# Fitting a nanobody to a helical face of an HPt domain

How can a binder cover oily side chains while also accommodating the charged groups beside them? That is the problem posed by this site on an HPt domain-containing protein from Kordia, a mostly helical surface where leucines, isoleucines and aromatic rings lie among acidic and basic residues. All structures here are models, and the binding effects estimated from them have not been tested experimentally.

Target sequence: MQLDSPNLSYIKELADGDAEFEASLIAILKKELPKEKEAFLESIRKQNYQNSAAHVHKIKHKISILGLEKSYDFAIAFEEDLKNDNPEQYDTFLKILQNMEEFLTTI

Starting nanobody: QLQLVESGGGLVQAGGSLRLSCTASGSGWAMGWFRQGPGKEREFVAVIFEYVDFTYYVDSVKGRFTISRDNAKNTLYLQMNSLKSEDTAVYYCAAQADPGTDNYDYWGKGTRVTVSS

Predicted complex (target, then binder):
């Protein structure tokens, strides 16, 4: 699966030139994403896939905020897979999270 | 189709308070308030997101207005304190139903707020 790259296009459109808006939203993403990733990983280790789906549900909103349209569509499907106890595409979702975290370190 | 209905507008003295409500027919990912004063373009007032602990306000209302939501009731609020004559406007509730759009797709018809001196 070809993954799209994180970007600031959505954040910049929301901010409409307000640098404080943009910086504040980025700061919240930097604060929340690592905690949500850790919670997701814990749920996977415990094989609690219903809880994993709940974590994916929250995380996909950050996927969309970082302009990841393809990854968002993947996350919708993966959330549904987890609700059916199917973690098969876990490695792809983990790669999406890693790309997001790496991007956030550069900005 | 997400339907949005505002209420709570009215006439209030400068320095007073009003609380606006916006009842939605379903969940909105991002919900916000916009306003249009006499002879002016519609402007952003405040936004709140679902599943991200982020709210944001236009500078002119910071410290005076508070946006909040009650997801169980699908209701968005705007608490407006220390109202000024320049806050006189029609206030619109707006929503993005899904993440990833760069537009607010759903709008209410507005509720009028008049601040008298």
């Amino acid at each position: 699966m070809q993954l799209d790259s994180p970007n600031l296009s959505y954040i910049k459109e929301l901010a409409d030139g307000d640098a404080e808006f943009e910086a504040s939203l980025i700061a919240i993403l930097k604060k929340e994403l690592p905690k949500e990733k850790e919670a997701f990983l814990e749920s996977i280790r415990k094989q609690n896939y219903q809880n994993s789906a709940a974590h994916v549900h929250k995380i996909k909103h950050k996927i969309s905020i970082l302009g990841l349209e393809k990854s968002y569509d993947f996350a919708i499907a993966f959330e549904e897979d987890l609700k059916n106890d199917n973690p098969e595409q876990y490695d792809t979702f983990l790669k999406i999270l890693q790309n997001m975290e790496e991007f956030l370190t550069t900005i | 189709q997400l339907q949005l209905v505002e209420s709570g507008g009215g006439l209030v003295q400068a320095g007073g308070s009003l609380r606006l409500s916006c009842t939605a027919s379903g969940s909105g990912w991002a919900m916000g308030w916009f306003r249009q004063g006499p002879g002016k373009e519609r402007e952003f007032v405040a936004v709140i997101f679902e599943y991200v602990d982020f709210t944001y306000y236009v500078d002119s209302v910071k410290g005076r207005f508070t946006i909040s939501r009650d997801n169980a009731k699908n209701t968005l609020y705007l608490q407006m304190n220390s109202l000024k004559s320049e806050d006189t406007a029609v206030y619109y509730c707006a929503a993005q139903a899904d993440p990833g759009t760069d537009n607010y797709d759903y709008w209410g018809k507005g509720t009028r707020v008049t601040v008298s001196s």

Numbering runs sequentially along each chain and follows no antibody scheme. Each step makes replacements in the incumbent, the best binder so far, and they carry forward only if the variant comes out ahead.

## 1. P99S

Problem: Binder Pro99 rests against target Ser64 and Tyr72. What happens with a more flexible, polar serine?

Solution: Predicted binding is about the same, so proline stays. Serine keeps Tyr72 and loses Ser64, while binder Phe44, Gln96 and Tyr104 gain contacts that may offset the loss.

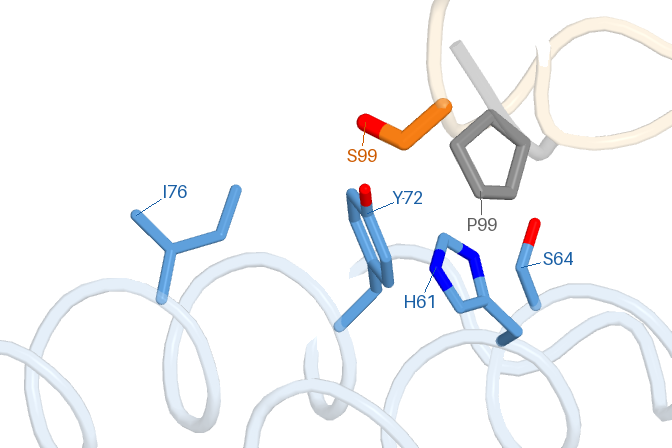
P99S, with the old side chain gray, the new one orange, and target His61, Ser64, Tyr72 and Ile76 blue. Only one of the repeated predictions is pictured each time, with dashes for its possible hydrogen bonds; only those that persist from model to model count as bonds in the text.

## 2. V52P/Y56W

Problem: Binder Val52 grazes target Leu25, Ile28, Glu32, Lys62 and Ile65. Binder Tyr56 lies against target Asp18, Glu20 and Phe21, hydrogen bonding to Asp18 and the Phe21 backbone. How do proline and tryptophan compare?

Solution: The pair comes out behind in the prediction. Pro52 meets target Ile28, Leu29 and Ile65, and Trp56 keeps the Asp18 bond but lacks the one to Phe21. Binder Tyr51 also loses contacts. Either replacement could be responsible.

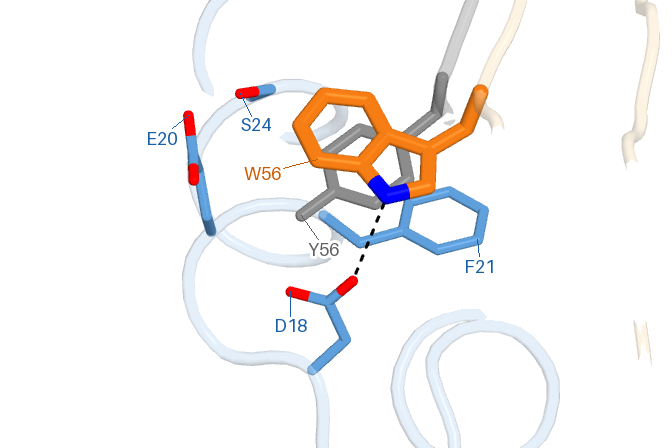
Y56W beside target Asp18, Glu20, Phe21 and Ser24.

## 3. V52D

Problem: Binder Val52 sits loosely among target Leu25, Ile28, Glu32, Lys62 and Ile65. What does a negative charge do here?

Solution: It is expected to hurt greatly. The variant cannot be placed reliably on the target, so its contacts are unknown. Plausibly, a carboxylate is costly among hydrocarbon side chains and near Glu32.

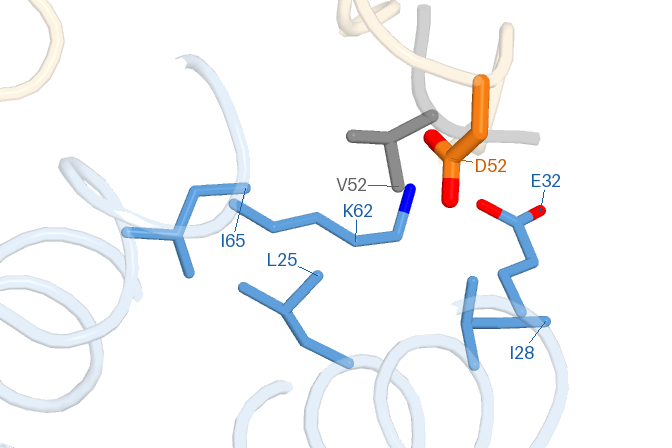
V52D overlaid on the incumbent's pose, with target Leu25, Ile28, Glu32, Lys62 and Ile65.

## 4. W29H

Problem: Binder Trp29 hydrogen bonds to target Tyr10 and leans on His61 and Ile65. How does the smaller histidine ring fare?

Solution: W29H is predicted to strengthen binding and joins the incumbent. His29 keeps those contacts and adds a hydrogen bond to His61, while binder Phe44, Phe49 and Gln96 gain contacts. With two nitrogens, its ring may be better suited to serving both polar partners.

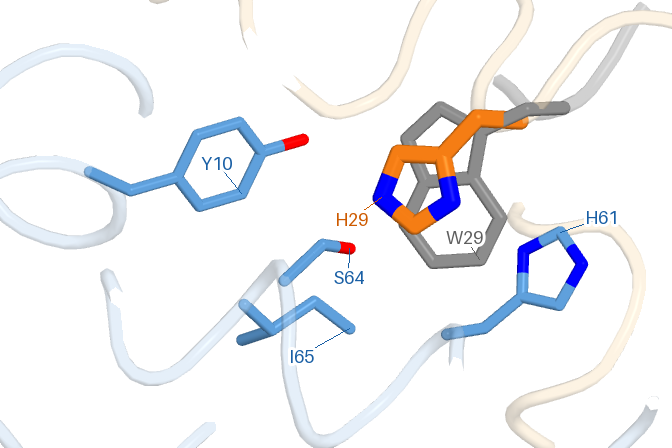
W29H among target Tyr10, His61, Ser64 and Ile65.

## 5. Y51T

Problem: Binder Tyr51 spans target His57, Lys58 and His61, with a hydrogen bond to His57. What if its hydroxyl sits on a short threonine instead?

Solution: Predicted binding weakens. Thr51 touches Lys58 and hydrogen bonds to His61, which binder Glu50 now also meets, but His57 is lost. The shorter side chain probably covers too little of this helix.

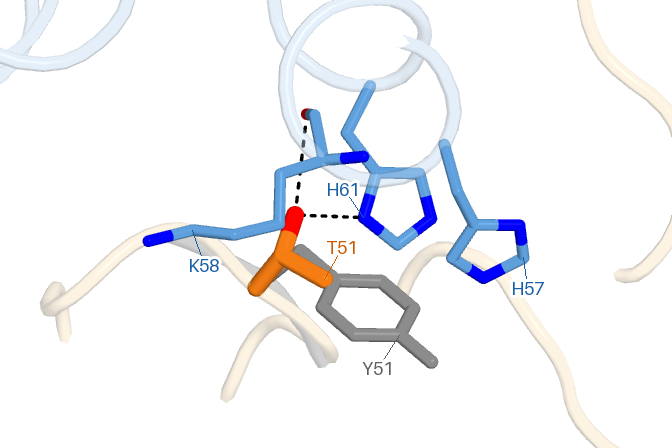
Y51T facing target His57, Lys58 and His61.

## 6. F54Y

Problem: Binder Phe54 nestles among target Phe21, Ser24, Leu25 and Ile28. What does adding a hydroxyl do?

Solution: The variant falls far behind in the prediction. Tyr54 keeps those neighbors and adds hydrogen bonds to Ser24 and the Phe21 backbone, while binder Tyr51 loses its bond to target His57. The new bonds may not repay the cost of stripping water from a hydroxyl and fitting it into this oily patch.

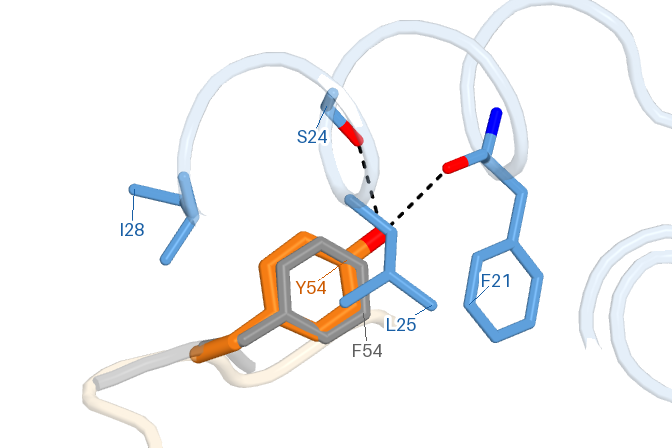
F54Y among target Phe21, Ser24, Leu25 and Ile28.

## 7. Y56F

Problem: Binder Tyr56 hydrogen bonds to target Asp18 and the Phe21 backbone. What does removing its hydroxyl do?

Solution: The replacement is expected to hurt. The ring still meets Asp18, Glu20 and Phe21, but the hydrogen bonds disappear, suggesting that they contribute in this incumbent.

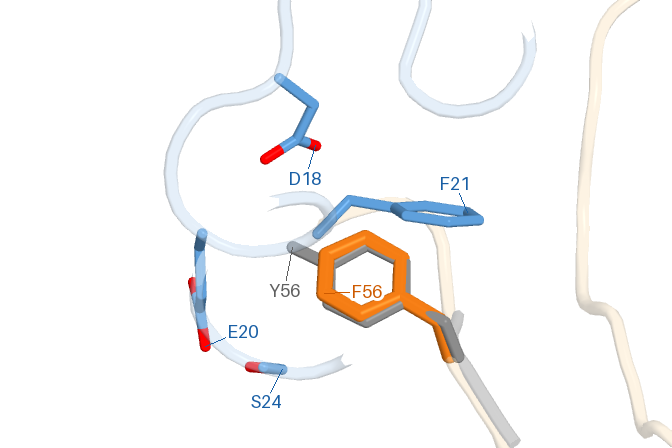
Y56F beside target Asp18, Glu20, Phe21 and Ser24.

## 8. Y56N/N103D

Problem: Binder Tyr56 covers target Asp18, Glu20 and Phe21, and binder Asn103 touches target Glu13. How do a small amide and an acid serve in their places?

Solution: Together they are predicted to weaken binding sharply. Asn56 retains only contact with Phe21, and Asp103 puts a negative charge near Glu13. Both could cost something, even though binder Asp59 no longer sits close to the similarly charged target Glu20.

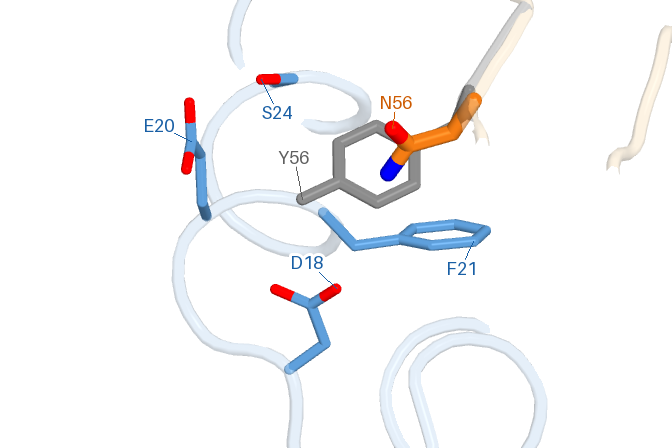
Y56N with target Asp18, Glu20, Phe21 and Ser24.

## 9. F49W

Problem: Binder Phe49 sits against target Tyr10, Leu14 and Ile65. What comes of a larger ring system?

Solution: A large loss in binding is predicted. Trp49 has the same partners, but binder His29 loses target Ile65 and binder Tyr104 loses target Leu14. The added bulk may displace its neighbors.

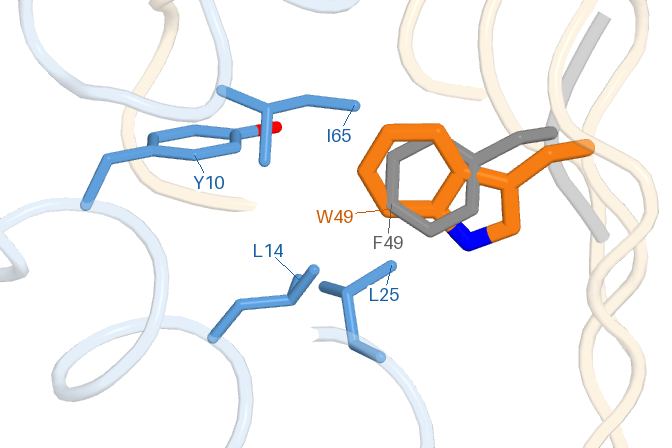
F49W among target Tyr10, Leu14, Leu25 and Ile65.

## 10. D53I

Problem: Binder Asp53 makes a backbone hydrogen bond to target Glu32, bringing like charges together. Does an uncharged isoleucine shift the balance?

Solution: The prediction is essentially level, and aspartate stays. Ile53 preserves the backbone bond and rests against Glu32. The repulsion it removes may have been mild.

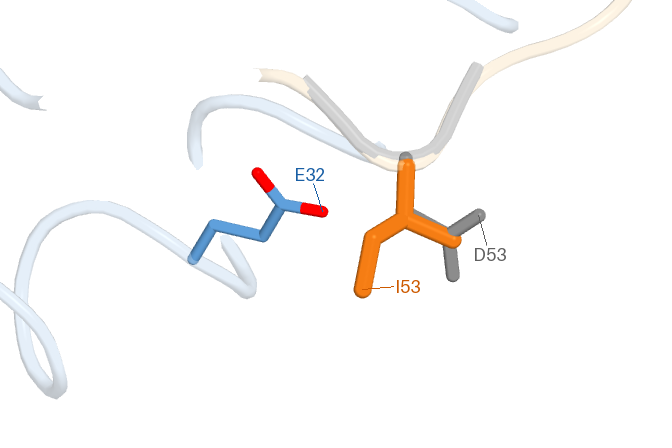
D53I next to target Glu32.

## 11. G100R

Problem: Binder Gly100 only brushes target Glu69. What happens when it becomes a long, positively charged arginine?

Solution: G100R comes out ahead in the prediction and is carried forward. Arg100 lies against target Tyr72 and forms a salt bridge with Asp73. Its length and charge probably let it use surface that glycine cannot reach.

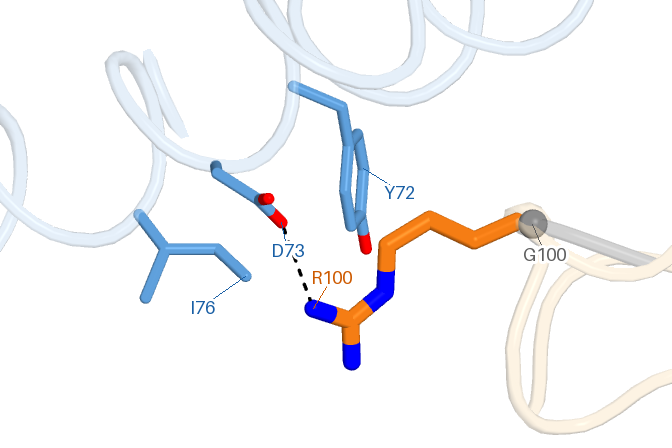
G100R with target Tyr72, Asp73 and Ile76.

## 12. D102Y/N103H

Problem: Binder Asp102 sits near the like charge of target Glu13, which binder Asn103 scarcely reaches. How do tyrosine and histidine fare?

Solution: Expected binding hardly changes, and neither is kept. Tyr102 meets target Ser9, Tyr10, Glu13 and Glu69, hydrogen bonding to the last, while His103 bonds to Glu13. These added contacts do not explain the tie.

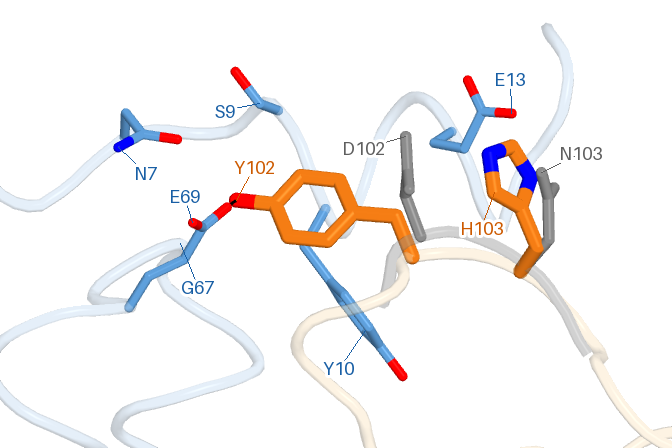
D102Y/N103H near target Ser9, Tyr10, Glu13 and Glu69.

## 13. Y56K

Problem: Binder Tyr56 touches target Phe21 and the acidic Asp18 and Glu20. How does a positive lysine compare?

Solution: It comes out far behind in the prediction. Lys56 forms a salt bridge with Asp18 and still touches Phe21, but binder Phe44 and Val47 lose Phe21, and binder Gln96 loses target Tyr10. Charge pairing apparently cannot replace the fit of the ring.

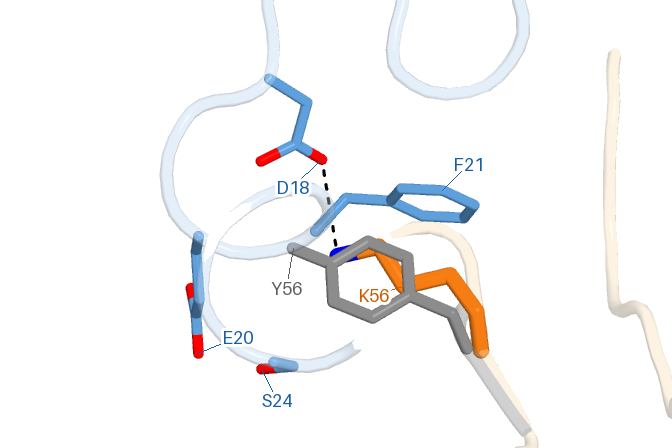
Y56K beside target Asp18, Glu20, Phe21 and Ser24.

## 14. Y56Q/D102I

Problem: Binder Tyr56 bonds to target Asp18 and Phe21, while binder Asp102 neighbors target Glu13. What do glutamine and isoleucine do together?

Solution: They are expected to hurt badly. Gln56 merely touches Phe21, Ile102 meets target Tyr10, Glu13 and Leu14, and binder Gln96 no longer lies against Tyr10. Earlier steps point toward the missing ring, though this pair does not isolate it.

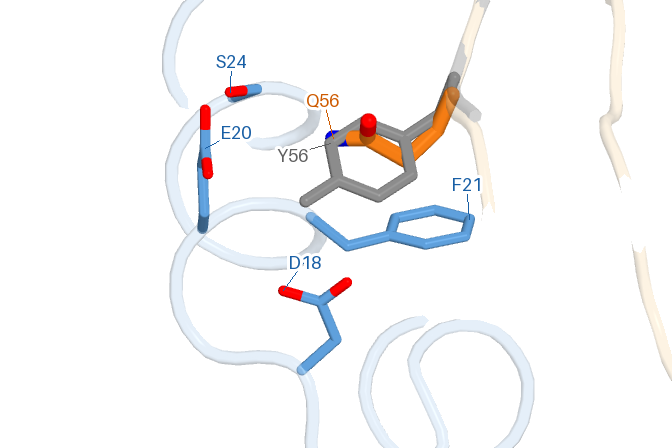
Y56Q with target Asp18, Glu20, Phe21 and Ser24.

## 15. F49Y

Problem: Binder Phe49 contacts target Tyr10, Leu14 and Ile65. What if the ring keeps its size and gains a hydroxyl?

Solution: This is predicted to weaken binding. Tyr49 only skims target Leu14 and Phe21, and binder Phe44 loses Phe21, although binder Asp102 gains Tyr10. As with tryptophan, a bigger, more polar side chain seems to fit poorly.

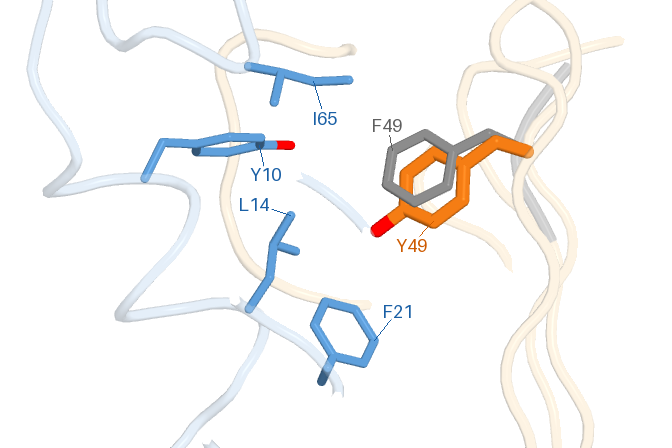
F49Y among target Tyr10, Leu14, Phe21 and Ile65.

## 16. Q96I/N103H

Problem: Binder Gln96 touches and hydrogen bonds to target Tyr10, while binder Asn103 grazes target Glu13. How do isoleucine and histidine compare?

Solution: The pair is expected to help, and both enter the incumbent. Ile96 trades Tyr10 for target Leu14, which His103 only brushes. Binder Pro99 now meets target His61 and makes backbone hydrogen bonds to Tyr10 and Ser64, while binder Phe44 loses target Phe21. Hydrophobic contact and a resettled loop may explain the gain, but neither replacement can be credited alone.

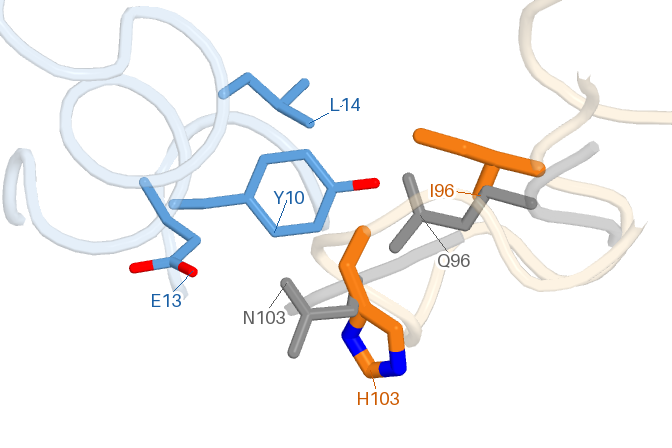
Q96I/N103H near target Tyr10, Glu13 and Leu14.

## 17. V47D/V52T

Problem: Binder Val47 touches target Phe21, and binder Val52 now touches target Lys62. What follows from making both polar?

Solution: The variant trails far behind in the prediction, with no dependable model of the complex. A charge against Phe21 is a plausible cause, but threonine may contribute too.

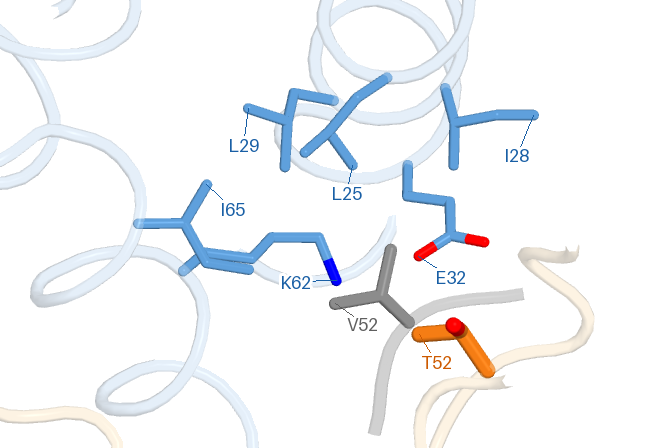
V52T overlaid on the incumbent's pose, with target Leu25, Ile28, Leu29, Glu32, Lys62 and Ile65.

## 18. Y51Q

Problem: Binder Tyr51 lies along target His57, Lys58 and His61, bonding to His57 and, through backbone, to Lys62. How does glutamine fare?

Solution: The two are about even in the prediction, so tyrosine stays. Gln51 loses His57 but lies against Lys58 and His61, with a backbone bond to Lys58. Considered alongside threonine, this suggests that reach matters more here than aromaticity.

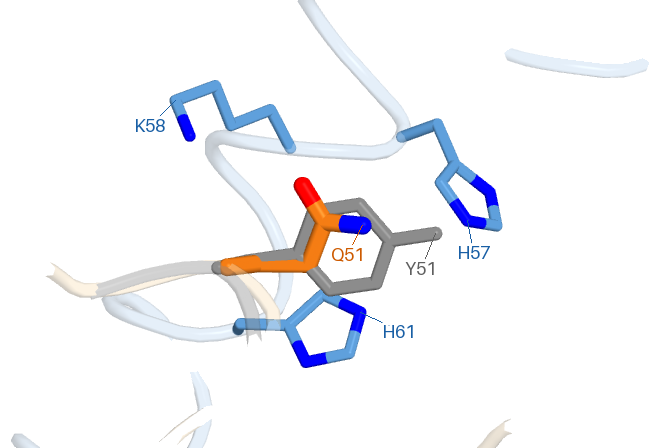
Y51Q facing target His57, Lys58 and His61.

## 19. Y56F

Problem: Binder Tyr56 still hydrogen bonds to target Asp18 and the Phe21 backbone. What does removing the hydroxyl do in the present incumbent?

Solution: Predicted binding is roughly unchanged, and tyrosine remains. Phe56 keeps the ring contacts and loses the bonds, just as in step 7, so local contacts do not explain the different outcome. The replacements adopted since may make those bonds less important.

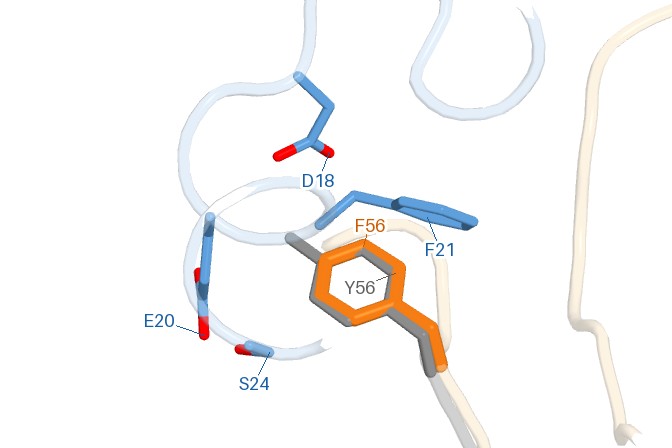
Y56F with target Asp18, Glu20, Phe21 and Ser24.

## What this target wants from a binder

The best design carries W29H/Q96I/G100R/N103H. It comes out far ahead of the start in the prediction, and its interface is modeled with confidence.

Final sequence: QLQLVESGGGLVQAGGSLRLSCTASGSGHAMGWFRQGPGKEREFVAVIFEYVDFTYYVDSVKGRFTISRDNAKNTLYLQMNSLKSEDTAVYYCAAIADPRTDHYDYWGKGTRVTVSS

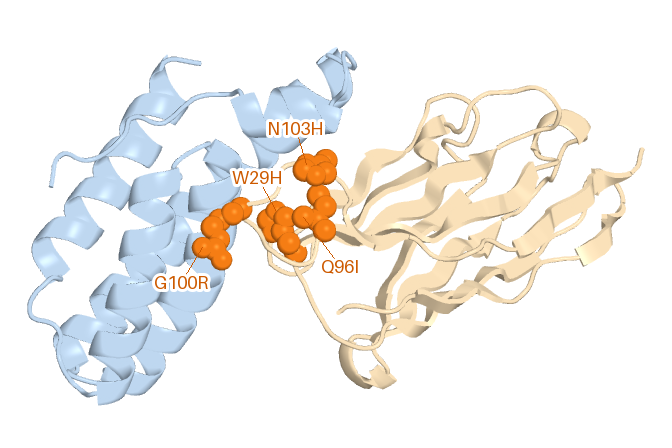
The final complex, with the target pale blue, the binder pale orange and side chains that differ from the start as orange spheres.

The predictions favor a closely fitted hydrophobic center: binder Phe49 against target Leu14 and Ile65, binder Phe54 against target Phe21, Leu25 and Ile28, and valines at binder positions 47 and 52. Binder position 56 does best with a six-membered ring against target Phe21. Tyrosine is the safer choice, although the value of its hydroxyl depends on the rest of the design.

Around that center, they favor histidine at 29 to link target Tyr10 and His61, a side chain at 51 long enough to lie along target Lys58 and His61, and arginine at 100 to reach target Tyr72 and Asp73. Binder Ile96 and His103 are favored as a pair, while the replacements at 53 and 99 make little difference.

The predictions argue against enlarging the ring at 49, adding a hydroxyl at 49 or 54, removing the ring at 56, and placing an acid at 52 or, less certainly, 47. At the center of this site, a new hydrogen bond or salt bridge is not expected to make up for a poorer nonpolar fit.